# Gp37 protein: a minibinder for a mixed strand-and-loop site

The target is the Gp37 protein from Enterobacterales, in a sequence that may be one domain of it. The site poses a mixed chemical problem. Exposed strands offer small polar and nonpolar side chains, while a neighbouring loop presents phenylalanines and prolines. Acidic and basic residues are scattered around both. A binder must cover the greasy parts without stranding its own charges, and must meet each target charge with a suitable partner.

Structures and outcomes here are all computed, not measured: each change in binding reflects how a structure prediction model rated that variant's interface. Whether any of these designs really binds is unknown.

Target sequence: MTLDIMRALLALLTKRLPQLEVTFFPEQPERFHLNHPLGAVLLSFARSRFGDIQDVGMVFQPRVLHFTLTLVMRQLNGNEGAIATLDTLRQAVGGFMPPDCRRPLWLIDEVFLGQSEGLWQYALTVATETWFVQDAPQEVLPRTREAFMKTENNEVAYGEVSLQR

Starting design, an 80-residue minibinder: DDDDDDAELNEFRFRMFMALRGIARSGLSRRRKRRAFARPFRAAVSVAFAGFDDDDEDADDLLDEFEREYRRMARRYLDR

This is the structural model for those sequences.
Amino acid sequence: MTLDIMRALLALLTKRLPQLEVTFFPEQPERFHLNHPLGAVLLSFARSRFGDIQDVGMVFQPRVLHFTLTLVMRQLNGNEGAIATLDTLRQAVGGFMPPDCRRPLWLIDEVFLGQSEGLWQYALTVATETWFVQDAPQEVLPRTREAFMKTENNEVAYGEVSLQR
Amino acid sequence: DDDDDDAELNEFRFRMFMALRGIARSGLSRRRKRRAFARPFRAAVSVAFAGFDDDDEDADDLLDEFEREYRRMARRYLDR
Repeated sequence: MTLDIMRALLALLTKRLPQLEVTFFPEQPERFHLNHPLGAVLLSFARSRFGDIQDVGMVFQPRVLHFTLTLVMRQLNGNEGAIATLDTLRQAVGGFMPPDCRRPLWLIDEVFLGQSEGLWQYALTVATETWFVQDAPQEVLPRTREAFMKTENNEVAYGEVSLQR
Repeated sequence: DDDDDDAELNEFRFRMFMALRGIARSGLSRRRKRRAFARPFRAAVSVAFAGFDDDDEDADDLLDEFEREYRRMARRYLDR
């Protein structure tokens, strides 16, 4: 379940970066302000990619999930800066096995986002893989049973059809 | 797609707002503020398209959404 994976990632990052604020991406992005003295890591679910059906009888597919880790830091250099923190971040997440996943996290890309109001920003994109498996079985009513149900339902459903119109 | 609150657009908006805070409060002219906003836009697009395949059917629609939002935010926050 996507949220369970994200909570596990959040817990991992909180443990590995205890000196930072670690939280989900803000739902109201215009209201975000960094109040922490050093910086923050913000976690978001970017998207899923679904692979080919693996079974002829049901929907059963690989699912690759992409997560974005946004680093927001008050300093660029030094042991408390963005560069050093990004090194720790890569090592914290690379190889972490999330719950219900078949592969440990791997790194996709990292981007320098620039500096604004003294805040240095990087984005690190990571991925993992799980399965998508359908919940509900497919069901088709037999034609004979359908006709029998229509006959009984025609007396009751004759009124119900009129009411539905 | 302006009423769609998907996660990709929300993340893009966050990155644009972070950039706008510095640009909007600068002493730059309106024209120079608009020009300065272009680089943050390109960076945000680069993050959003990390791991996209060349043949991704949603890529053009998503880029169009980002360009619309970028222009809307520039008008709202940099033309004041």

In the starting model, the binder's helix 1 did most of the work. Its Phe14 sat among target residues Phe25, Pro26, Pro29, Phe32 and Leu42, and its Arg25 paired with target Glu117. Helix 2 covered target Val111 and Ala123 with Val47, and in the loop after it Asp56 formed a salt bridge with target Arg49. Each step below changed the working design, meaning the best one so far.

## 1. Step 1: F14Y and R15E

Both mutations fell in the binder's helix 1. Phe14 filled the greasy patch formed by target Phe25, Pro26, Pro29, Phe32 and Leu42. Arg15 hydrogen-bonded to target Thr70 and lay against target Leu113. Predicted binding was greatly reduced, and the working design stayed as it was. The model could not place the variant with confidence, so no new contacts can be read. One likely factor is that Tyr14 brought a polar hydroxyl to a largely nonpolar patch, but R15E also reversed a charge, and the two effects cannot be separated.

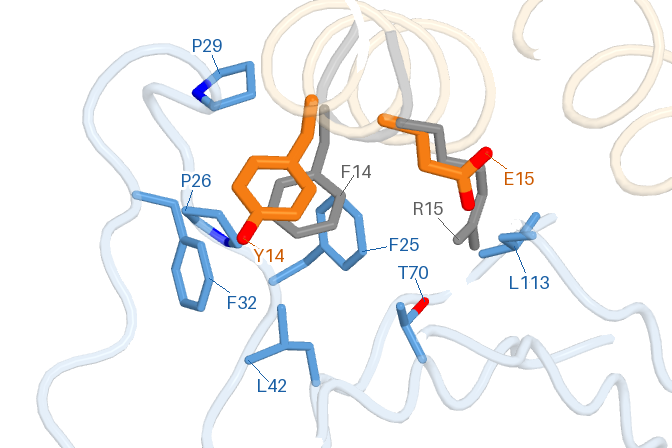
Close-up of F14Y and R15E laid onto the earlier design's pose, with the old side chains gray, the new ones orange, and target residues including Phe25, Phe32, Thr70 and Leu113 blue. These views use one predicted model apiece and draw its polar contacts as dashes; a bond that most other predictions lack is treated as absent in the text.

## 2. Step 2: F14L, A43N and S46V

Phe14 was changed again, this time to a smaller nonpolar residue, together with two positions on helix 2. There, Ala43 rested on target Leu113, and Ser46 made only slight contact with target Asp109 and Val111. The variant was predicted to bind far less well, so the working design was kept. Its placement was too uncertain to show what the new side chains did. Leucine is nonpolar but lacks the aromatic ring, which may have left the patch around target Phe25 and Phe32 poorly filled.

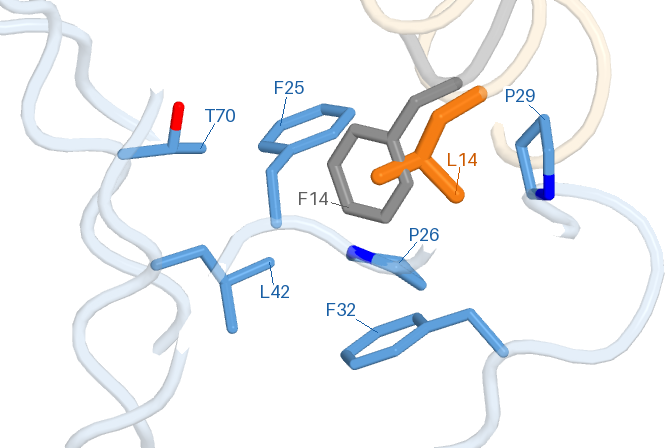
Close-up of F14L near target residues Phe25, Pro26, Pro29, Phe32, Leu42 and Thr70.

## 3. Step 3: F14L and A19H

The same leucine was tried with a different partner. Ala19, further along helix 1, came only marginally close to target Ser116 in the working design, while Phe14 held its place in the aromatic and proline patch. Again the mutations were predicted to impair binding severely, and neither was carried forward. No reliable contacts emerged for Leu14 or His19. Losing the ring at position 14 remains a plausible cause, though the larger, polar His19 may have contributed.

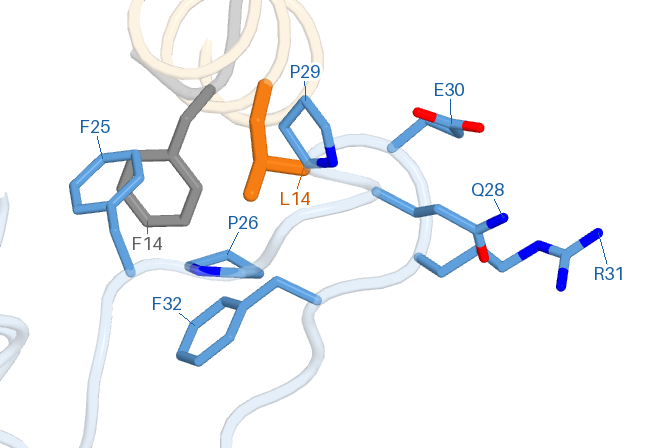
Close-up of F14L laid onto the earlier design's pose, near target residues Phe25, Pro26, Pro29 and Phe32.

## 4. Step 4: R15H and F17R

Arg15 hydrogen-bonded to target Thr70 and packed against target Leu113. Phe17, two residues on, covered target Pro29 and Glu30 at the edge of the loop. With both replaced, predicted binding fell by a large margin, and the working design did not change. The model gave no trustworthy position for either new side chain. Histidine is shorter than arginine, so it may not have reached target Thr70 as well; the share owed to F17R is unknown.

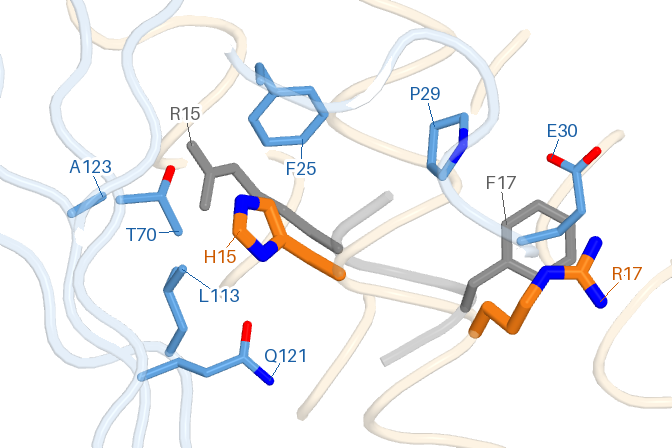
Close-up of R15H and F17R near target residues Phe25, Pro29, Glu30, Thr70 and Leu113.

## 5. Step 5: N10H and F17Y

Asn10, near the start of helix 1, hydrogen-bonded to the backbone of target Pro26 and touched target Pro29. Phe17 lay on target Pro29 and Glu30. Predicted binding was improved, and both mutations entered the working design.

His10 kept the bond to the Pro26 backbone and now also packed on target Phe25 and Glu27, while Tyr17 held the same contacts as Phe17. Elsewhere on the binder, Glu11 shifted its packing from target Thr68 to Ser44, and Arg21 gained a salt bridge with target Glu117. Histidine's aromatic ring probably suits the surface around target Phe25 and Pro29, but the two mutations were not tested apart.

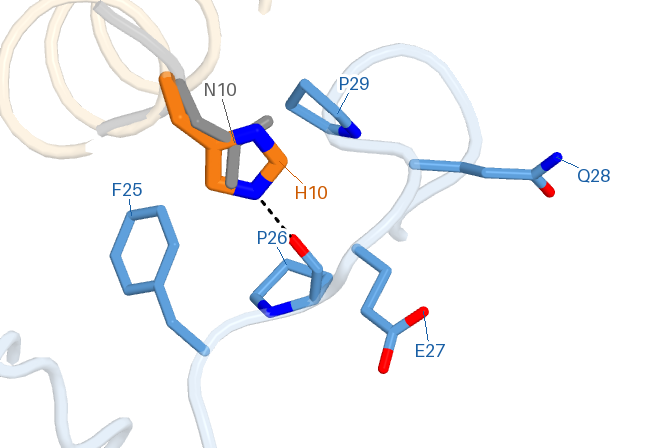
Close-up of N10H near target residues Phe25, Pro26, Glu27, Gln28 and Pro29.

## 6. Step 6: D4E and H10R

Asp4 lay in the binder's leading loop, with no steady contact to the target. His10 was the residue just introduced, packed on target Phe25, Glu27 and Pro29 and bonded to the Pro26 backbone. This pair was predicted to impair binding, and the working design kept Asp4 and His10. Arg10 still covered target Glu27 and Pro29, but lost both Phe25 and the hydrogen bond. Having a positive charge beside acidic Glu27 apparently did not make up for losing the aromatic ring.

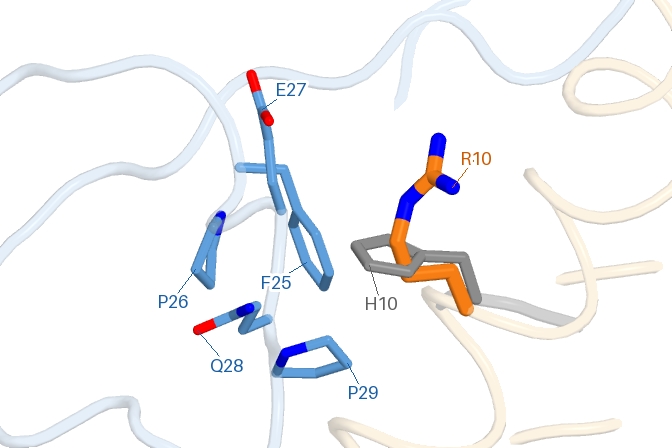
Close-up of H10R near target residues Phe25, Pro26, Glu27, Gln28 and Pro29.

## 7. Step 7: R13H and S46K

Arg13, on helix 1, had no steady contact with the target. Ser46, on helix 2, only grazed target Asp109 and Val111. Even so, predicted binding dropped sharply, and the working design was retained. The variant had no dependable pose, and the earlier contacts do not explain so large a loss. Lys46 could in principle have paired with acidic Asp109, but no such pairing can be claimed here.

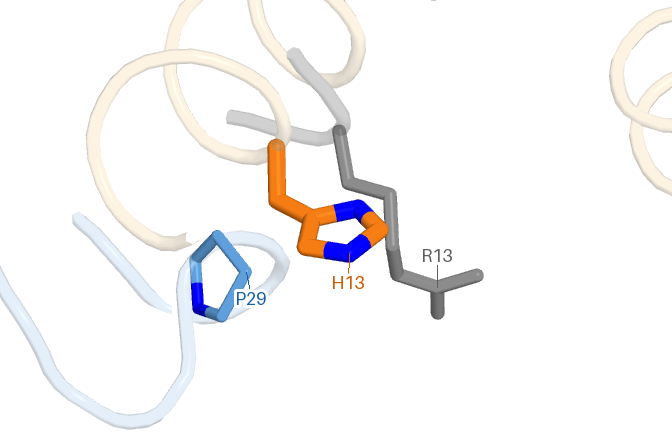
Close-up of R13H laid onto the earlier design's pose, near target residue Pro29.

## 8. Step 8: E11I and R13E

Glu11 packed on target Phe25 and Ser44 and hydrogen-bonded to Ser44. Its neighbour Arg13 again had no steady target contact to lose. The outcome was a large predicted loss, and the working design went forward without either mutation. The new residues could not be placed confidently. Isoleucine cannot hydrogen-bond through its side chain, so the link to target Ser44 would be gone, a reasonable but partial explanation given that R13E reversed a charge at the same time.

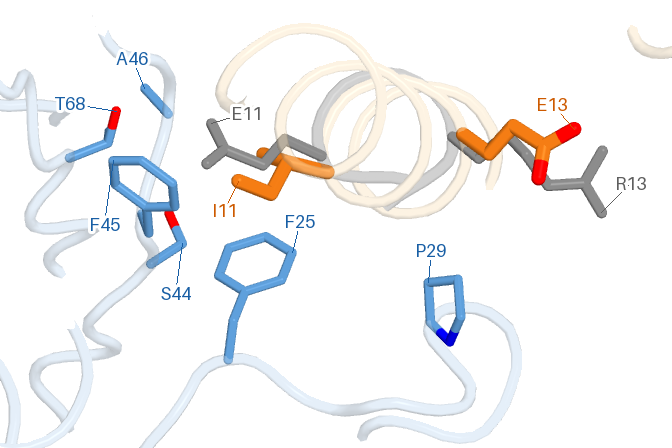
Close-up of E11I and R13E laid onto the earlier design's pose, near target residues Phe25, Pro29, Ser44 and Thr68.

## 9. Step 9: G51T, D64R and Y70G

Gly51, in the loop after helix 2, came only slightly near target Arg49 and His66. Asp64 and Tyr70, both on helix 3, had no steady contact with the target. The three mutations together were predicted to improve binding, and all were carried into the working design.

Thr51 now packed on target Arg47 and His66, whereas Arg64 and Gly70 still touched nothing steadily. Other binder residues gained contacts: Tyr17 hydrogen-bonded to the backbone of target Glu30, Asp56 formed a salt bridge with target Arg47, and Arg76 formed one with target Glu30. Ala50 lost its packing on target Thr125. Threonine's added side chain offers a simple reason for the new contact at position 51, but not proof that it drove the whole gain.

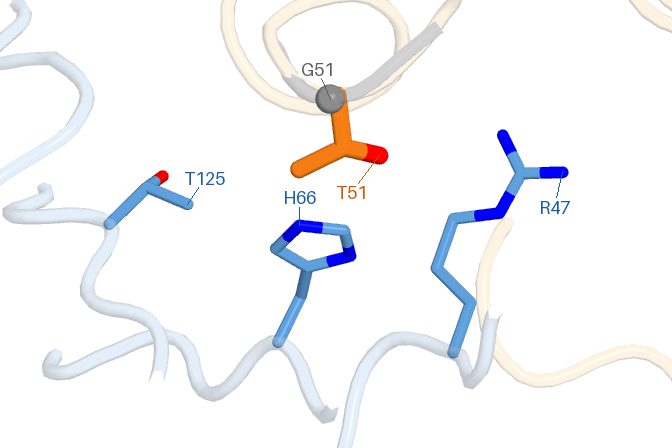
Close-up of G51T near target residues Arg47, His66 and Thr125.

## 10. Step 10: A50R and R76I

Ala50, at the end of helix 2, packed on target Asp109. Arg76, on helix 3, held its salt bridge with target Glu30. Predicted binding was much reduced, leaving the working design unaltered. Arg50 did form a salt bridge with target Asp109, but Ile76 made no steady contact, and the binder's Tyr77 lost its hydrogen bond to target Glu30. The new charge pair may not have repaid the loss of polar partners around Glu30, though the mutations were not separated.

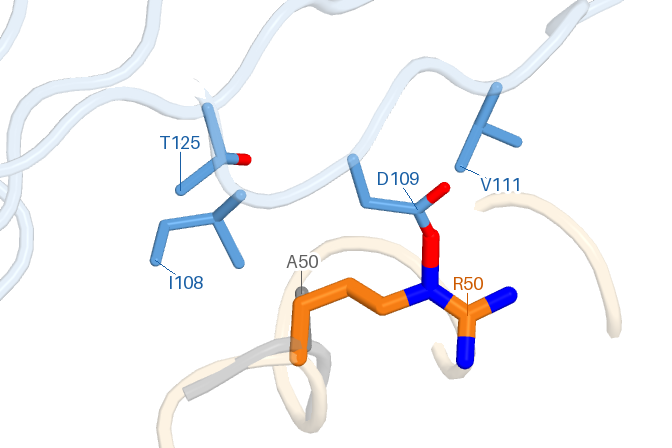
Close-up of A50R near target residues Ile108, Asp109, Val111 and Thr125.

## 11. Step 11: D4E, E8N and D61A

All three mutations removed or reshaped acidic residues at the margins. Glu8, on helix 1, made faint contact with target Ala46 and Arg47; Asp4 and Asp61 had no steady contact. Predicted binding was essentially unchanged, and the working design stayed in place. Asn8 kept only a weak touch on target Ala46, while the binder's Thr51 gained a hydrogen bond to target Arg47. The small effect fits how little these three side chains had been doing at the interface.

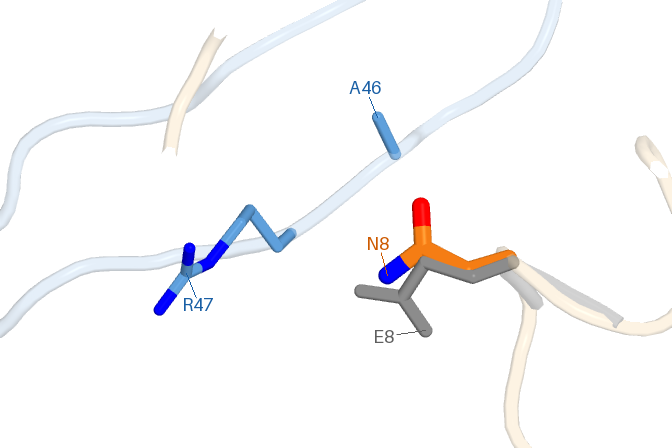
Close-up of E8N near target residues Ala46 and Arg47.

## 12. Step 12: A7N, H10R and R15P

This variant changed three places along helix 1. Ala7 only brushed target Phe45 and Ala46. His10 covered target Phe25, Glu27 and Pro29 and bonded to the Pro26 backbone, and Arg15 held target Thr70 and Leu113. The combination was predicted to bind far more weakly, so none of it was kept. The model offered no secure arrangement of the new residues. Proline commonly disrupts helices, so R15P may have disturbed the binder itself as well as removing arginine's contacts.

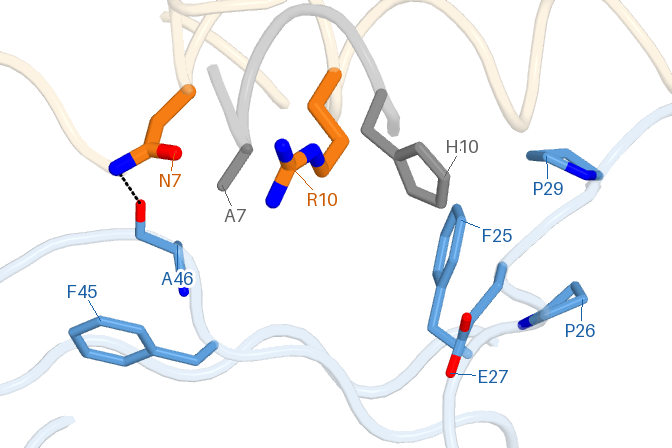
Close-up of A7N and H10R near target residues Phe25, Glu27, Pro29, Phe45 and Ala46.

## 13. Step 13: V47R, T51K and M73Y

Val47, on helix 2, packed on target Val111 and Ala123. Thr51 lay on target Arg47 and His66, and Met73, on helix 3, rested against target Glu30. A large drop in predicted binding followed, and the working design kept all three original residues. No new contact could be assigned with confidence. A charged arginine is a poor match for the nonpolar surface of target Val111 and Ala123, which probably accounts for part of the loss.

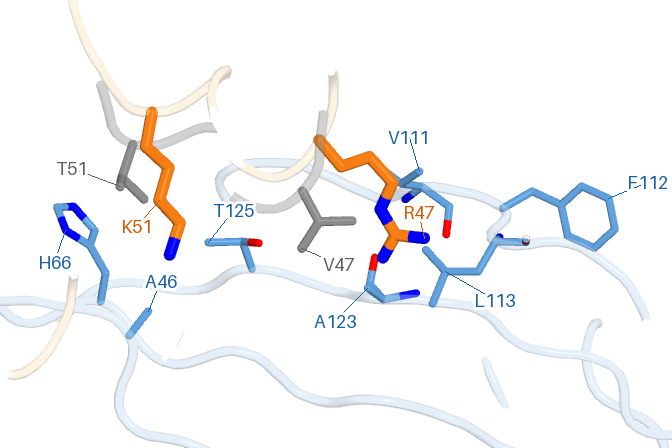
Close-up of V47R and T51K laid onto the earlier design's pose, near target residues His66, Val111, Leu113, Ala123 and Thr125.

## 14. Step 14: R15Q and R21M

Two helix 1 arginines were replaced. Arg15 hydrogen-bonded to target Thr70 and packed on target Leu113; Arg21 packed on target Glu117 and formed a salt bridge with it. The prediction was again for much poorer binding, and the working design was not updated. Where the new side chains would sit is uncertain. Methionine carries no charge and cannot replace the salt bridge to Glu117, while the part played by Gln15 remains open.

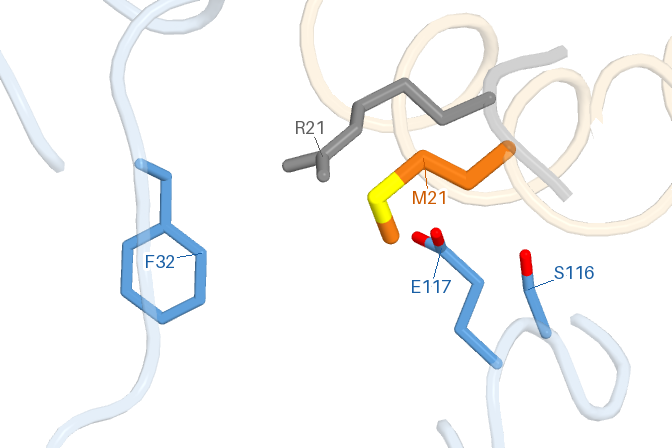
Close-up of R21M laid onto the earlier design's pose, near target residues Phe32, Ser116 and Glu117.

## 15. Step 15: Y17F, M18Q and R39Q

Tyr17 packed on target Glu30 and hydrogen-bonded to its backbone. Met18 lay on target Phe32 and Gln121, while its own backbone bonded to target Ser116. Arg39, on helix 2, had no steady contact. Together the mutations were predicted to weaken binding greatly, and the working design remained as before. The model settled on no reliable pose. Swapping nonpolar Met18 for polar glutamine beside target Phe32 is one plausible cause among the three changes.

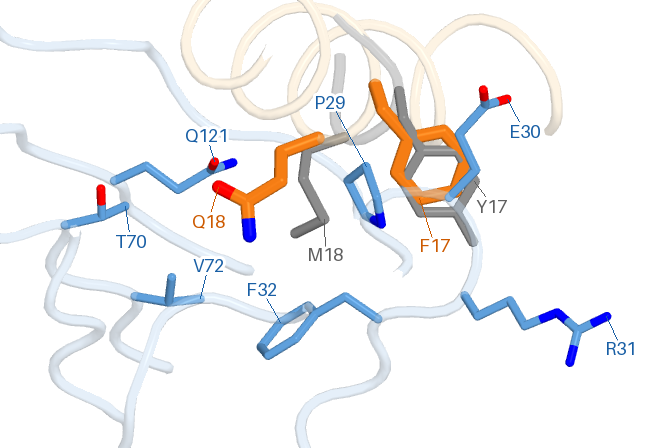
Close-up of Y17F and M18Q laid onto the earlier design's pose, near target residues Pro29, Glu30, Phe32 and Gln121.

## 16. Step 16: R21F and Y77R

Arg21 was the salt-bridge partner of target Glu117, and Tyr77, on helix 3, hydrogen-bonded to target Glu30. Predicted binding was again far lower, and both original residues stayed. Neither Phe21 nor Arg77 had a position that could be trusted. Phenylalanine is large but uncharged, so it would leave target Glu117 without this partner; how much Y77R added to the damage cannot be told.

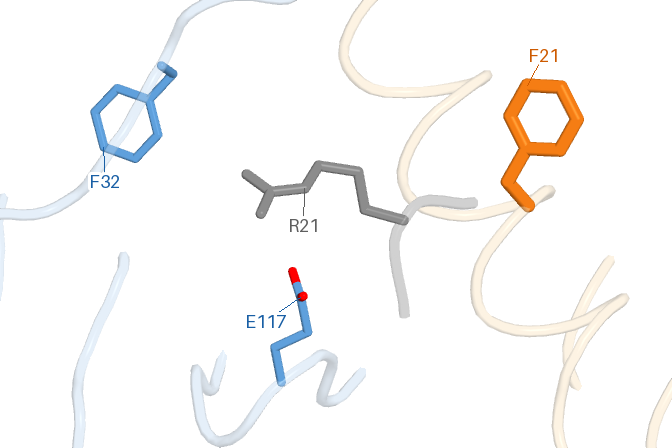
Close-up of R21F laid onto the earlier design's pose, near target residues Phe32 and Glu117.

## 17. Step 17: F52V and R76K

Phe52, in the loop after helix 2, packed on target Arg47. Arg76 formed a salt bridge with target Glu30. Predicted binding came out about the same, and the working design was not replaced. Val52 made only light contact with target Arg47 and Arg49, but Lys76 preserved the salt bridge with Glu30. Keeping the positive charge at position 76 probably helped the variant hold level.

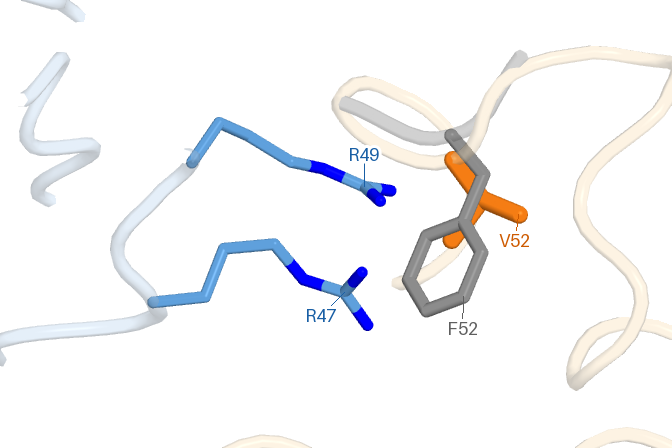
Close-up of F52V near target residues Arg47 and Arg49.

## 18. Step 18: H10N, E11Q and Y17F

His10 and Tyr17 reverted to the starting residues, while Glu11 became neutral. In the working design, His10 covered target Phe25, Glu27 and Pro29, Glu11 bonded to target Ser44, and Tyr17 bonded to the backbone of target Glu30. Predicted binding was reduced by a wide margin, and the working design stood.

Asn10 made no steady contact, Gln11 bonded instead to the backbone of target Phe45, and Phe17 packed on target Pro29 and Glu30 without the hydrogen bond. Arg15 lost its bond to target Thr70, and Arg76 and Tyr77 lost theirs to Glu30. Loss of aromatic cover at position 10 and of polar contacts elsewhere probably acted together.

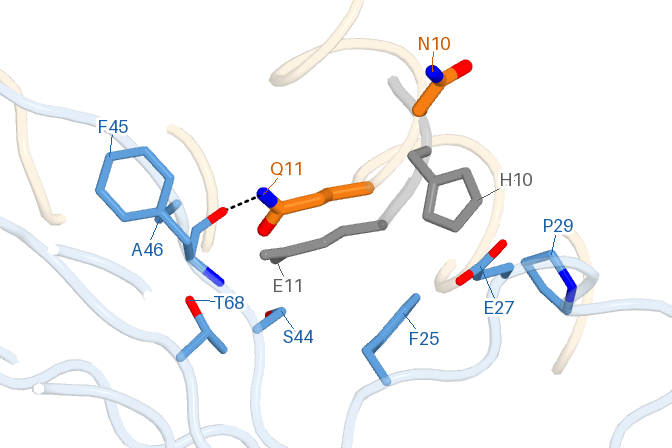
Close-up of H10N and E11Q near target residues Phe25, Glu27, Pro29, Ser44 and Phe45.

## The resulting design

The overall best was the working design from step 9, carrying N10H, F17Y, G51T, D64R and Y70G. Its predicted binding was far better than that of the starting design, and its modelled interface was confident.

Final design: DDDDDDAELHEFRFRMYMALRGIARSGLSRRRKRRAFARPFRAAVSVAFATFDDDDEDADDLLREFEREGRRMARRYLDR

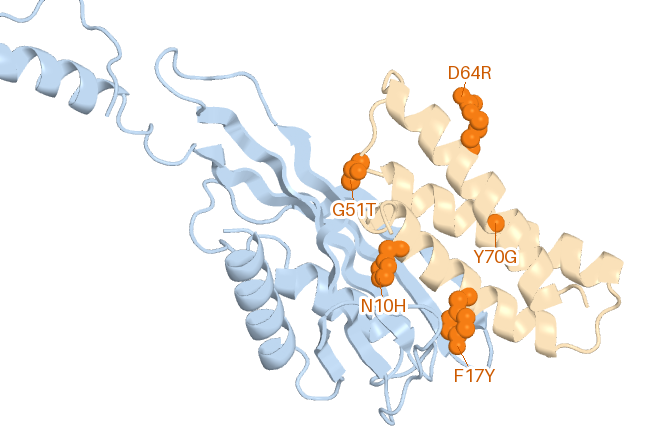
The whole final complex, with the target pale blue, the binder pale orange, and the side chains that differ from the start shown as orange spheres.

## What this target wants from a binder

The predictions favor a helix that lays an aromatic, nonpolar side chain into the patch around target Phe25, Pro29 and Phe32. Phenylalanine at binder position 14 served there; tyrosine and leucine did not, though always alongside other mutations. At position 10, histidine looked better than asparagine or arginine, again with companions changed. Position 17 appears to favor tyrosine, which can both cover target Glu30 and bond to its backbone.

Charges need matching. Arginine at position 21 suits target Glu117, and uncharged replacements coincided with large losses. A positive residue at position 76 suits target Glu30, where lysine did as well as arginine. Arginine at position 15 seems valuable beside target Thr70 and Leu113, as none of four substitutes held up, and glutamate at position 11 looks worth keeping for target Ser44.

On helix 2, a small nonpolar residue such as Val47 fits target Val111 and Ala123, and a charge there is best avoided. Threonine at position 51 is a reasonable choice near target Arg47 and His66. Positions 4, 8 and 61 tolerated change together, but lack of contact is no guarantee of freedom: both variants that altered Arg13 fared badly, for reasons the contacts do not reveal.